# Substitutions in a nanobody designed against a RelE/ParE family toxin

The starting design is a 122-residue nanobody (VHH) that sits against the N-terminal strand, nearby loops and a helix of a type II toxin-antitoxin system RelE/ParE family toxin from Planctomycetia.

Target sequence: MAHTVIVFPQARADVRRNAEWLRRHFSARSADRWNDGIIAAIQTLANSPERCPQADEADDLGIDLRVLLSGRRPQVFRILFTFDAITVNVHRVRHAAQDRLTEDDI

Starting nanobody: QVQLQESGGGLVQAGGSLRLSCAASGNTSSILATGWYRQAPGKEREFVASIRSDGRINYADSVKGRFTISRDNAKNTVYLQMNSLKPEDTAVYYCAVIVAPDGSTGFGELYWGQGTQVTVSS

Folding the sequences together gives this model.
């Protein structure tokens, strides 16, 4: 069943910040390629989001927070989301090397 | 874009019934689904029931057989009939709608009502 994918403002900001960083430190082309890749990865969550494992911090946060990994080393990102019967809600898009999420992050 | 008005909450004895309403106004032609969610004190908001524009209905396991969702298209109103209510059903109930993607991002938007309190006493 296809879910509607909702990307929260903080996740949109996460994506924008990394794309701006890539544009500044590499190129517009690199930023655009990464951006297109992350958007495409997020769109895959419309189908079978339950396939993704729980994030390490899910128990501490008390929610069924899932993770989809996107990209290749050293640019691997954690797409952190929750879902229900009709939506997938993308909370954050964080570089895999960043610290674990806390309640303030979601 | 879309405005939602919930009504029908209140105080009821365990075993009783309530009917919640969610009236939508504004750009309602783009609504893909309407859902009911609830949030009890100290807990995260959780899914209760939904009805899609194509008629597909989903329920959370905790409410199956007790709650019924329905839609009146002429009134742009979705109802949640809640029977055999239990104290654990106590929560603020929220109506939400999912609006069709606007093309450029491919992602949907979620609009929330203000919520209506349901309290079930033992």
């Amino acid at each position: 069943m296809a879910h509607t994918v909702i990307v929260f403002p903080q996740a949109r900001a996460d994506v924008r910040r990394n794309a701006e960083w890539l544009r500044r430190h590499f190129s517009a082309r690199s930023a655009d390629r990464w951006n297109d890749g992350i958007i495409a990865a997020i769109q895959t969550l419309a189908n079978s989001p339950e396939r993704c494992p729980q994030a390490d911090e899910a128990d501490d946060l008390g929610i069924d927070l899932r993770v989809l990994l996107s990209g290749r080393r050293p640019q691997v990102f954690r797409i952190l989301f929750t879902f229900d019967a009709i939506t997938v809600n993308v909370h954050r898009v964080r570089h895999a090397a960043q610290d674990r999420l806390t309640e303030d992050d979601i | 874009q879309v405005q939602l008005q919930e009504s029908g909450g209140g105080l009821v004895q365990a075993g009783g019934s309530l009917r919640l309403s969610c009236a939508a106004s504004g750009n309602t032609s783009s609504i893909l689904a309407t859902g009911w969610y609830r949030q009890a004190p100290g807990k995260e908001r959780e899914f209760v029931a939904s009805i899609r524009s194509d008629g597909r209905i989903n329920y959370a396991d905790s409410v199956k057989g007790r709650f019924t969702i329905s839609r009146d298209n002429a009134k742009n109103t979705v109802y949640l009939q809640m029977n055999s209510l239990k104290p654990e059903d106590t929560a603020v109930y929220y109506c939400a709608v999912i609006v069709a993607p606007d093309g450029s991002t491919g992602f949907g938007e979620l609009y929330w009502g203000q919520g209506t309190q349901v309290t079930v006493s033992s």

Numbering runs sequentially along each chain, rather than by an antibody scheme. All structures and effects here are computed, with nothing measured in a lab.

In the nanobody's CDR3, Gly108 forms a backbone-to-backbone hydrogen bond with target Val5, while Ile98, Phe107 and Leu110 lie against largely nonpolar target surface. The backbone of Thr105 hydrogen bonds to target Gln43. From CDR2, Arg52 and Arg56 reach the target's N-terminus, and Ser50 and Asn58 join framework residues Tyr37 and Phe47 around the target's Asp84–Ile86 loop.

Each candidate is compared with its parent, the best design so far. Substituted residues always belong to the nanobody.

## Ile98→Lys

Ile98, in CDR3, packs against target Thr4, Ile86 and Thr87. With lysine here, predicted binding is much weaker. The candidate has no reliable docked pose, probably because a long, charged side chain is costly to bury among residues that offer no opposite charge.

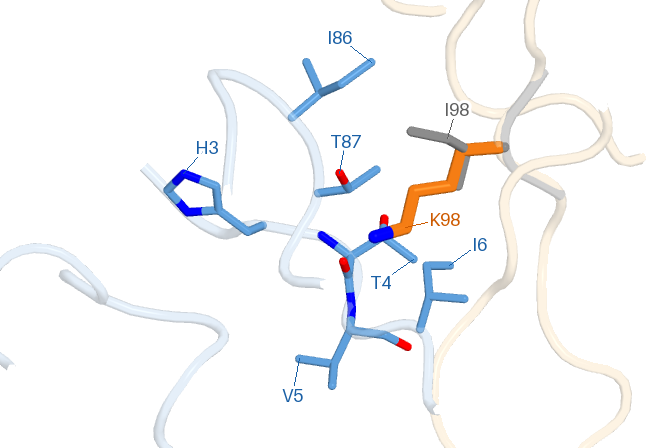
Ile98→Lys laid onto the parent's pose near target Thr4, Ile86 and Thr87, with the old side chain gray, the new one orange and target residues blue. These views use one predicted model apiece and draw its polar contacts as dashes; only those that persist from model to model count as bonds in the text.

## Gly108→Ile + Leu110→Ile

Gly108 makes the backbone hydrogen bond to target Val5, and Leu110 rests on target Ile6. Together these substitutions are predicted to diminish binding sharply, and the complex cannot be modelled with confidence. A branched side chain at 108 could obstruct the close approach of the backbones, although this pair cannot show which substitution is responsible.

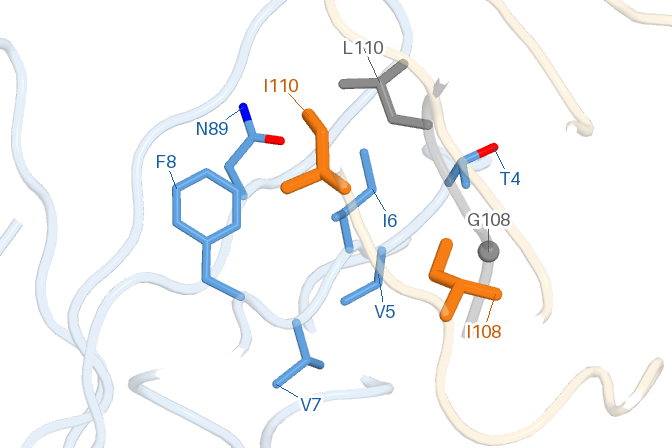
Gly108→Ile + Leu110→Ile beside the target stretch from Thr4 to Phe8.

## Arg56→Lys

Arg56, in CDR2, lies against target Met1. Predicted binding is essentially unchanged with lysine, which keeps that contact. Both side chains have a long hydrocarbon stem and a positive tip, so arginine's particular head group seems unnecessary here. The starting design remains the parent.

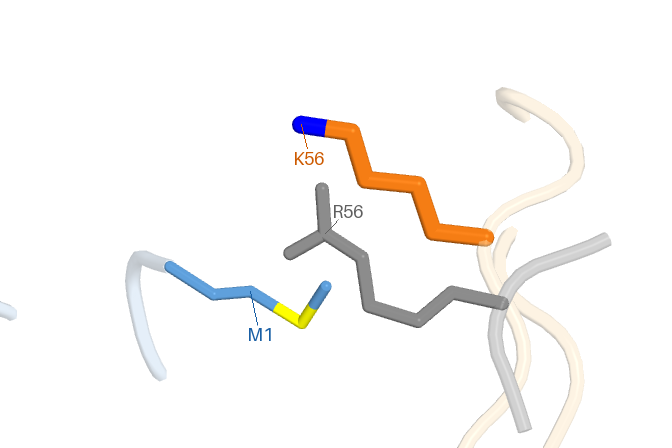
Arg56→Lys next to target Met1.

## Glu109→Val

Glu109, in CDR3, only grazes target Ile6. The predicted effect of valine is negative, and no dependable pose emerges. So faint an original contact does not explain the loss, though a branched, nonpolar residue may suit this part of the loop poorly.

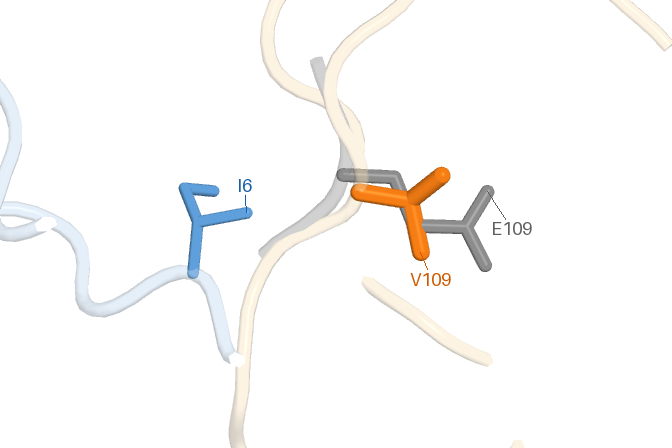
Glu109→Val next to target Ile6.

## Phe107→Leu

Phe107, in CDR3, nestles between Val5 and Val7 of the target's strand and Ile39, Ile42 and Gln43 of its helix. Leucine is predicted to weaken binding greatly. The nanobody's placement becomes uncertain, suggesting that hydrophobicity alone is insufficient: leucine is smaller and lacks the flat ring that spans this pocket.

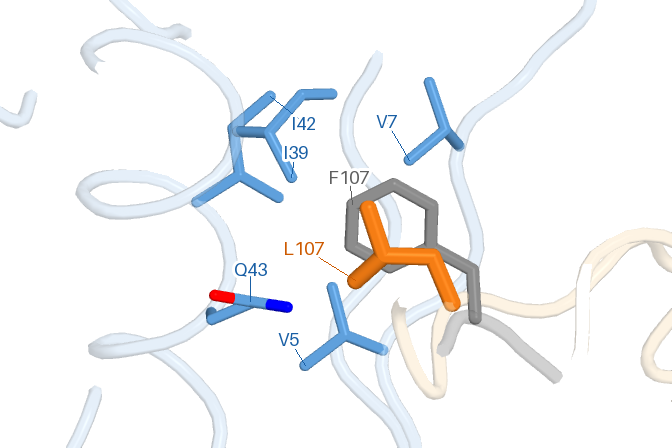
Phe107→Leu among target Val5, Val7, Ile39, Ile42 and Gln43.

## Gly108→Trp

This candidate changes only the glycine whose backbone pairs with target Val5. Predicted binding is greatly reduced, with no convincing pose. Glycine has no side chain and adopts backbone angles that other residues find difficult. Either property could matter here, and both would also fit the earlier result involving isoleucine.

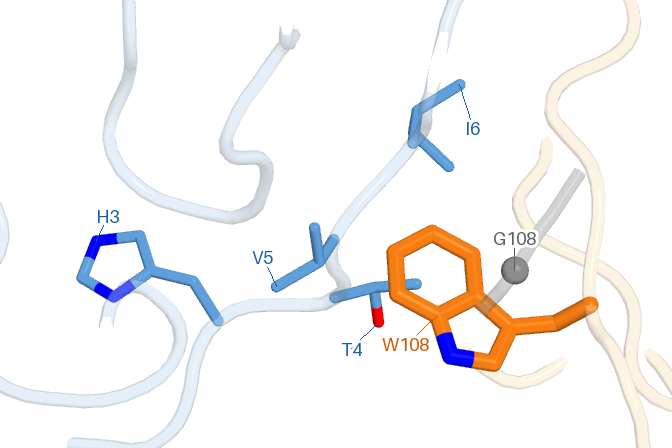
Gly108→Trp laid onto the parent's pose beside target His3, Thr4, Val5 and Ile6.

## Ser30→Asn

Ser30, in CDR1, has no persistent contact with the target. Asparagine leaves predicted binding about the same. It makes no lasting contact either, as might be expected when one small polar residue replaces another away from the interface. The substitution is not kept.

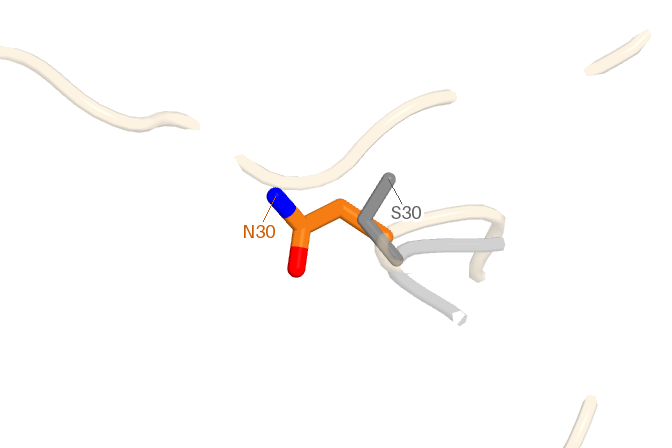
Ser30→Asn, with no target residue close enough to be drawn.

## Ile98→Val

Here the isoleucine against target Thr4, Ile86 and Thr87 is shortened by one carbon. Predicted binding is stronger, and this candidate becomes the parent.

Val98 keeps the same partners, while nanobody Ala33 and Arg52 now also pack against target Ile86. A smaller side chain that is still branched and nonpolar may let its neighbors settle closer to the target. That reading agrees with the lysine result, since the site appears to have little room for length or charge.

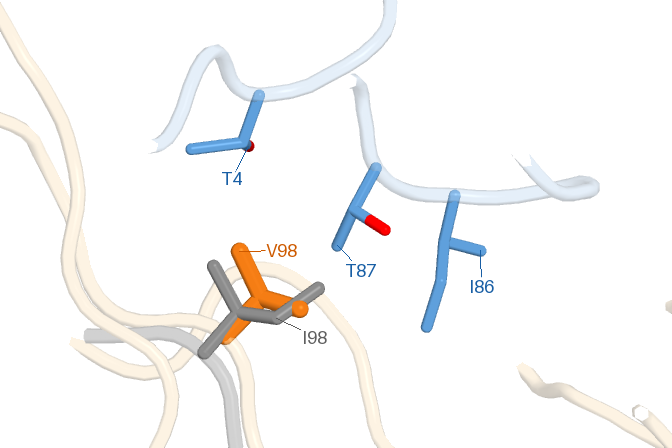
Ile98→Val against target Thr4, Ile86 and Thr87.

## Asp54→Ser + Glu109→Lys

Asp54, in CDR2, makes no sustained target contact, and Glu109 just brushes target Ile6. The pair is predicted to boost binding, so both substitutions are carried forward.

Ser54 still has no steady partner and Lys109 still only brushes Ile6, so the contacts do not account for the gain. Removing two negative charges and adding a positive one might improve longer-range electrostatics, but neither substitution can be credited individually.

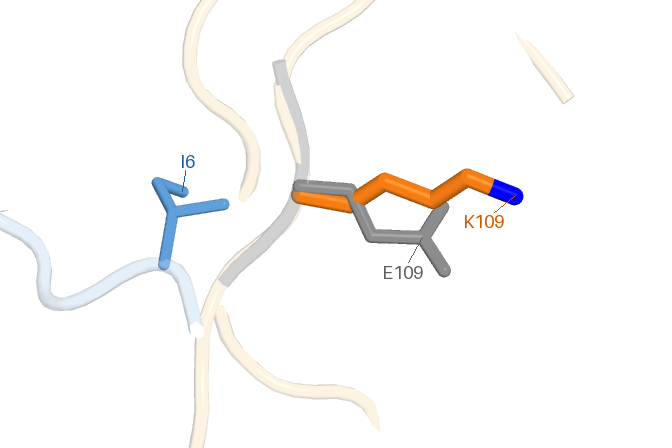
Glu109→Lys next to target Ile6.

## Val99→Tyr + Lys109→Val

These CDR3 residues are both peripheral, with Val99 lightly touching target Thr4 and Lys109 lightly touching target Ile6. For this combination, predicted binding is weaker.

Tyr99 has no consistent target contact, and Val109 remains at the fringe of Ile6. Valine at 109 was also unfavorable on its own in the starting design, which makes it a plausible contributor, but tyrosine may share the responsibility.

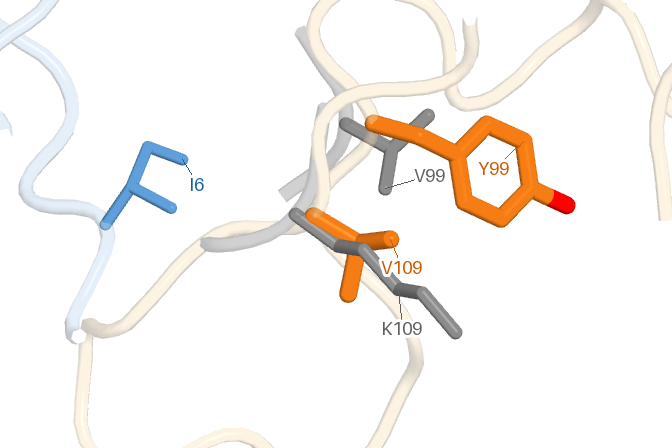
Val99→Tyr + Lys109→Val, with target Ile6 drawn.

## Arg52→Lys

In the current parent, Arg52 packs against target Met1 and Ile86 and hydrogen bonds to the backbones of target Ala2 and Ala85. Lysine is predicted to diminish binding.

Lys52 retains the Ala2 bond and the Ile86 contact but loses Met1 and Ala85. Elsewhere, the backbone bond from nanobody Thr105 to target Gln43 reappears. Arginine's broad guanidinium group can probably bridge the N-terminus and the loop in a way that lysine's single amino group cannot.

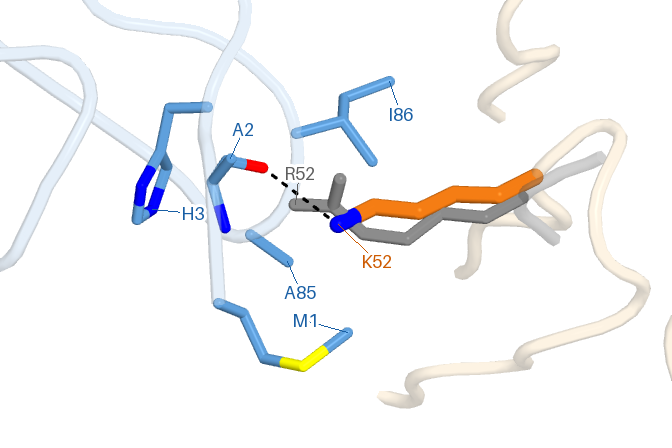
Arg52→Lys near target Met1, Ala2, His3, Ala85 and Ile86.

## Phe107→Glu

Phe107 still occupies the pocket formed by target Val5, Val7, Ile39, Ile42 and Gln43. With glutamate, the predicted effect is strongly negative. No trustworthy pose remains, most likely because the substitution both removes the ring and puts a carboxylate into largely hydrophobic surroundings.

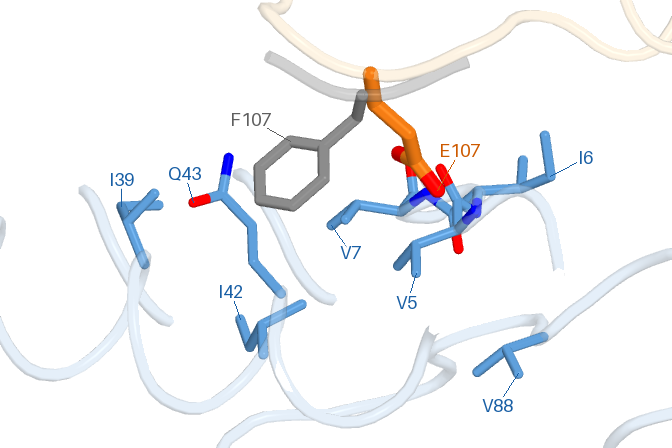
Glu from Phe107→Glu laid onto the parent's pose near target Val5, Val7, Ile39, Ile42 and Gln43.

## Leu110→Ser

Leu110 now makes only glancing contact with target Ile6 and Thr87. Predicted binding is improved with serine, and the candidate takes over as parent.

Ser110 still skims Ile6, while nanobody Val98 gains packing against target Thr87 and gives up its contact with Ile86. Leucine may have been contributing little for its bulk, and a small polar residue could allow the loop to seat more comfortably. These modest shifts do not establish the cause.

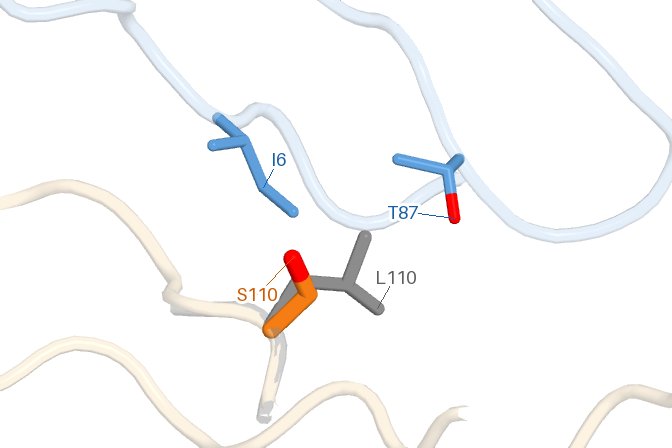
Leu110→Ser near target Ile6 and Thr87.

## Leu32→Ile + Phe107→Tyr

Leu32, in CDR1, is at the very edge of target Thr4, and Phe107 fills the pocket between strand and helix. The two substitutions are predicted to weaken binding severely, leaving the pose unresolved.

Tyrosine keeps the ring but adds a hydroxyl that needs space and a hydrogen-bond partner. The pocket's sensitivity to leucine and glutamate makes this the likelier cause, though an effect of Ile32 cannot be excluded.

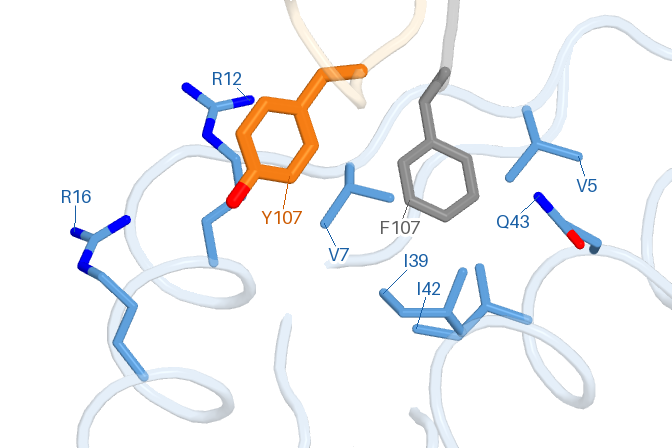
Phe107→Tyr laid onto the parent's pose among target Val5, Val7, Arg12, Arg16, Ile39, Ile42 and Gln43.

## Arg52→His + Val98→Leu

Arg52 links target Met1 and Ala2 with Ala85 and Ile86, while Val98 sits against target Thr4 and Thr87. Predicted binding is far weaker for this pair, and no clear docking arrangement is found.

Histidine lacks arginine's reach, and leucine adds bulk with a different branching pattern where a smaller residue was favored. Either could disturb the fit, and their effects cannot be separated.

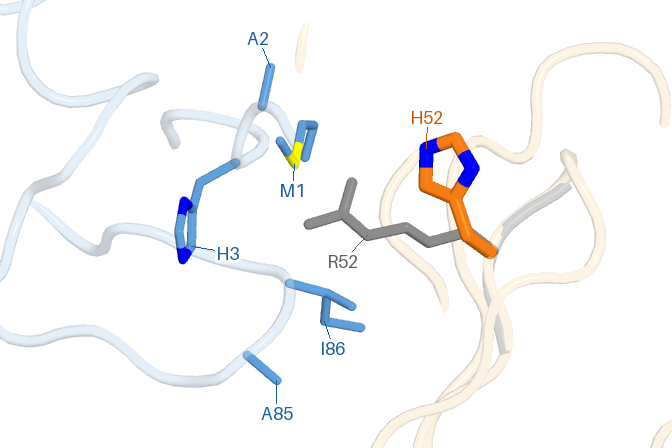
Arg52→His laid onto the parent's pose near target Met1, Ala2, His3, Ala85 and Ile86.

## Arg52→Met

This candidate alters only the arginine that bonds to the backbones of target Ala2 and Ala85. Methionine is predicted to diminish binding drastically, and the candidate lacks a credible pose.

Its long side chain can imitate arginine's stem but cannot donate hydrogen bonds. Since lysine keeps the Ala2 bond and suffers less, polar contact with the target backbone appears central to this position.

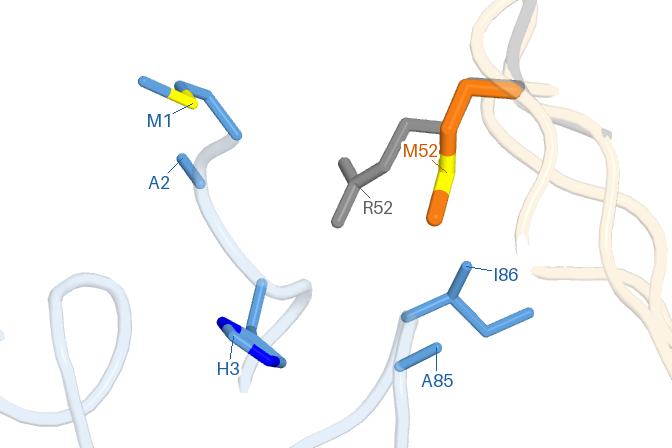
Arg52→Met laid onto the parent's pose near target Met1, Ala2, His3, Ala85 and Ile86.

## The resulting design

The best design overall carries Asp54→Ser + Ile98→Val + Glu109→Lys + Leu110→Ser. Its predicted binding is much stronger than that of the starting design, and its interface is modelled with confidence.

Final nanobody: QVQLQESGGGLVQAGGSLRLSCAASGNTSSILATGWYRQAPGKEREFVASIRSSGRINYADSVKGRFTISRDNAKNTVYLQMNSLKPEDTAVYYCAVVVAPDGSTGFGKSYWGQGTQVTVSS

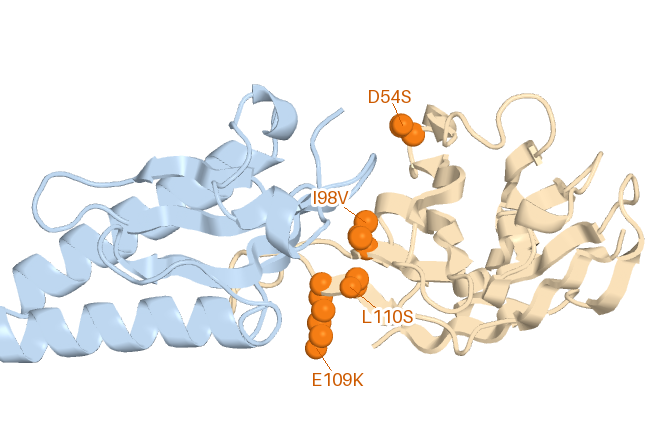
The whole final complex, with the target pale blue, the nanobody pale orange and side chains that differ from the start as orange spheres.

## What this target wants from a binder

The predictions favor phenylalanine at nanobody position 107, filling the hydrophobic pocket between the target's strand and helix, and glycine at 108, pairing with the backbone of target Val5. They favor arginine at 52, with the reach and hydrogen-bond donors to join target Ala2 and Ala85, and a compact, nonpolar valine at 98 against target Thr4 and Thr87.

Around the target's Asp84–Ile86 loop, nanobody Ala33, Tyr37, Phe47, Ser50 and Asn58 supply further contacts, and framework Glu44 meets target Ile63. None of these was varied, so their preferences are unknown.

At the periphery, the predictions favor a small polar serine at 110 and the combination of Ser54 with Lys109, while tolerating conservative substitutions at 30 and 56. They argue against charge at 98 or 107, losing the ring at 107, bulk at 108, valine at 109 and any of the tested replacements for Arg52.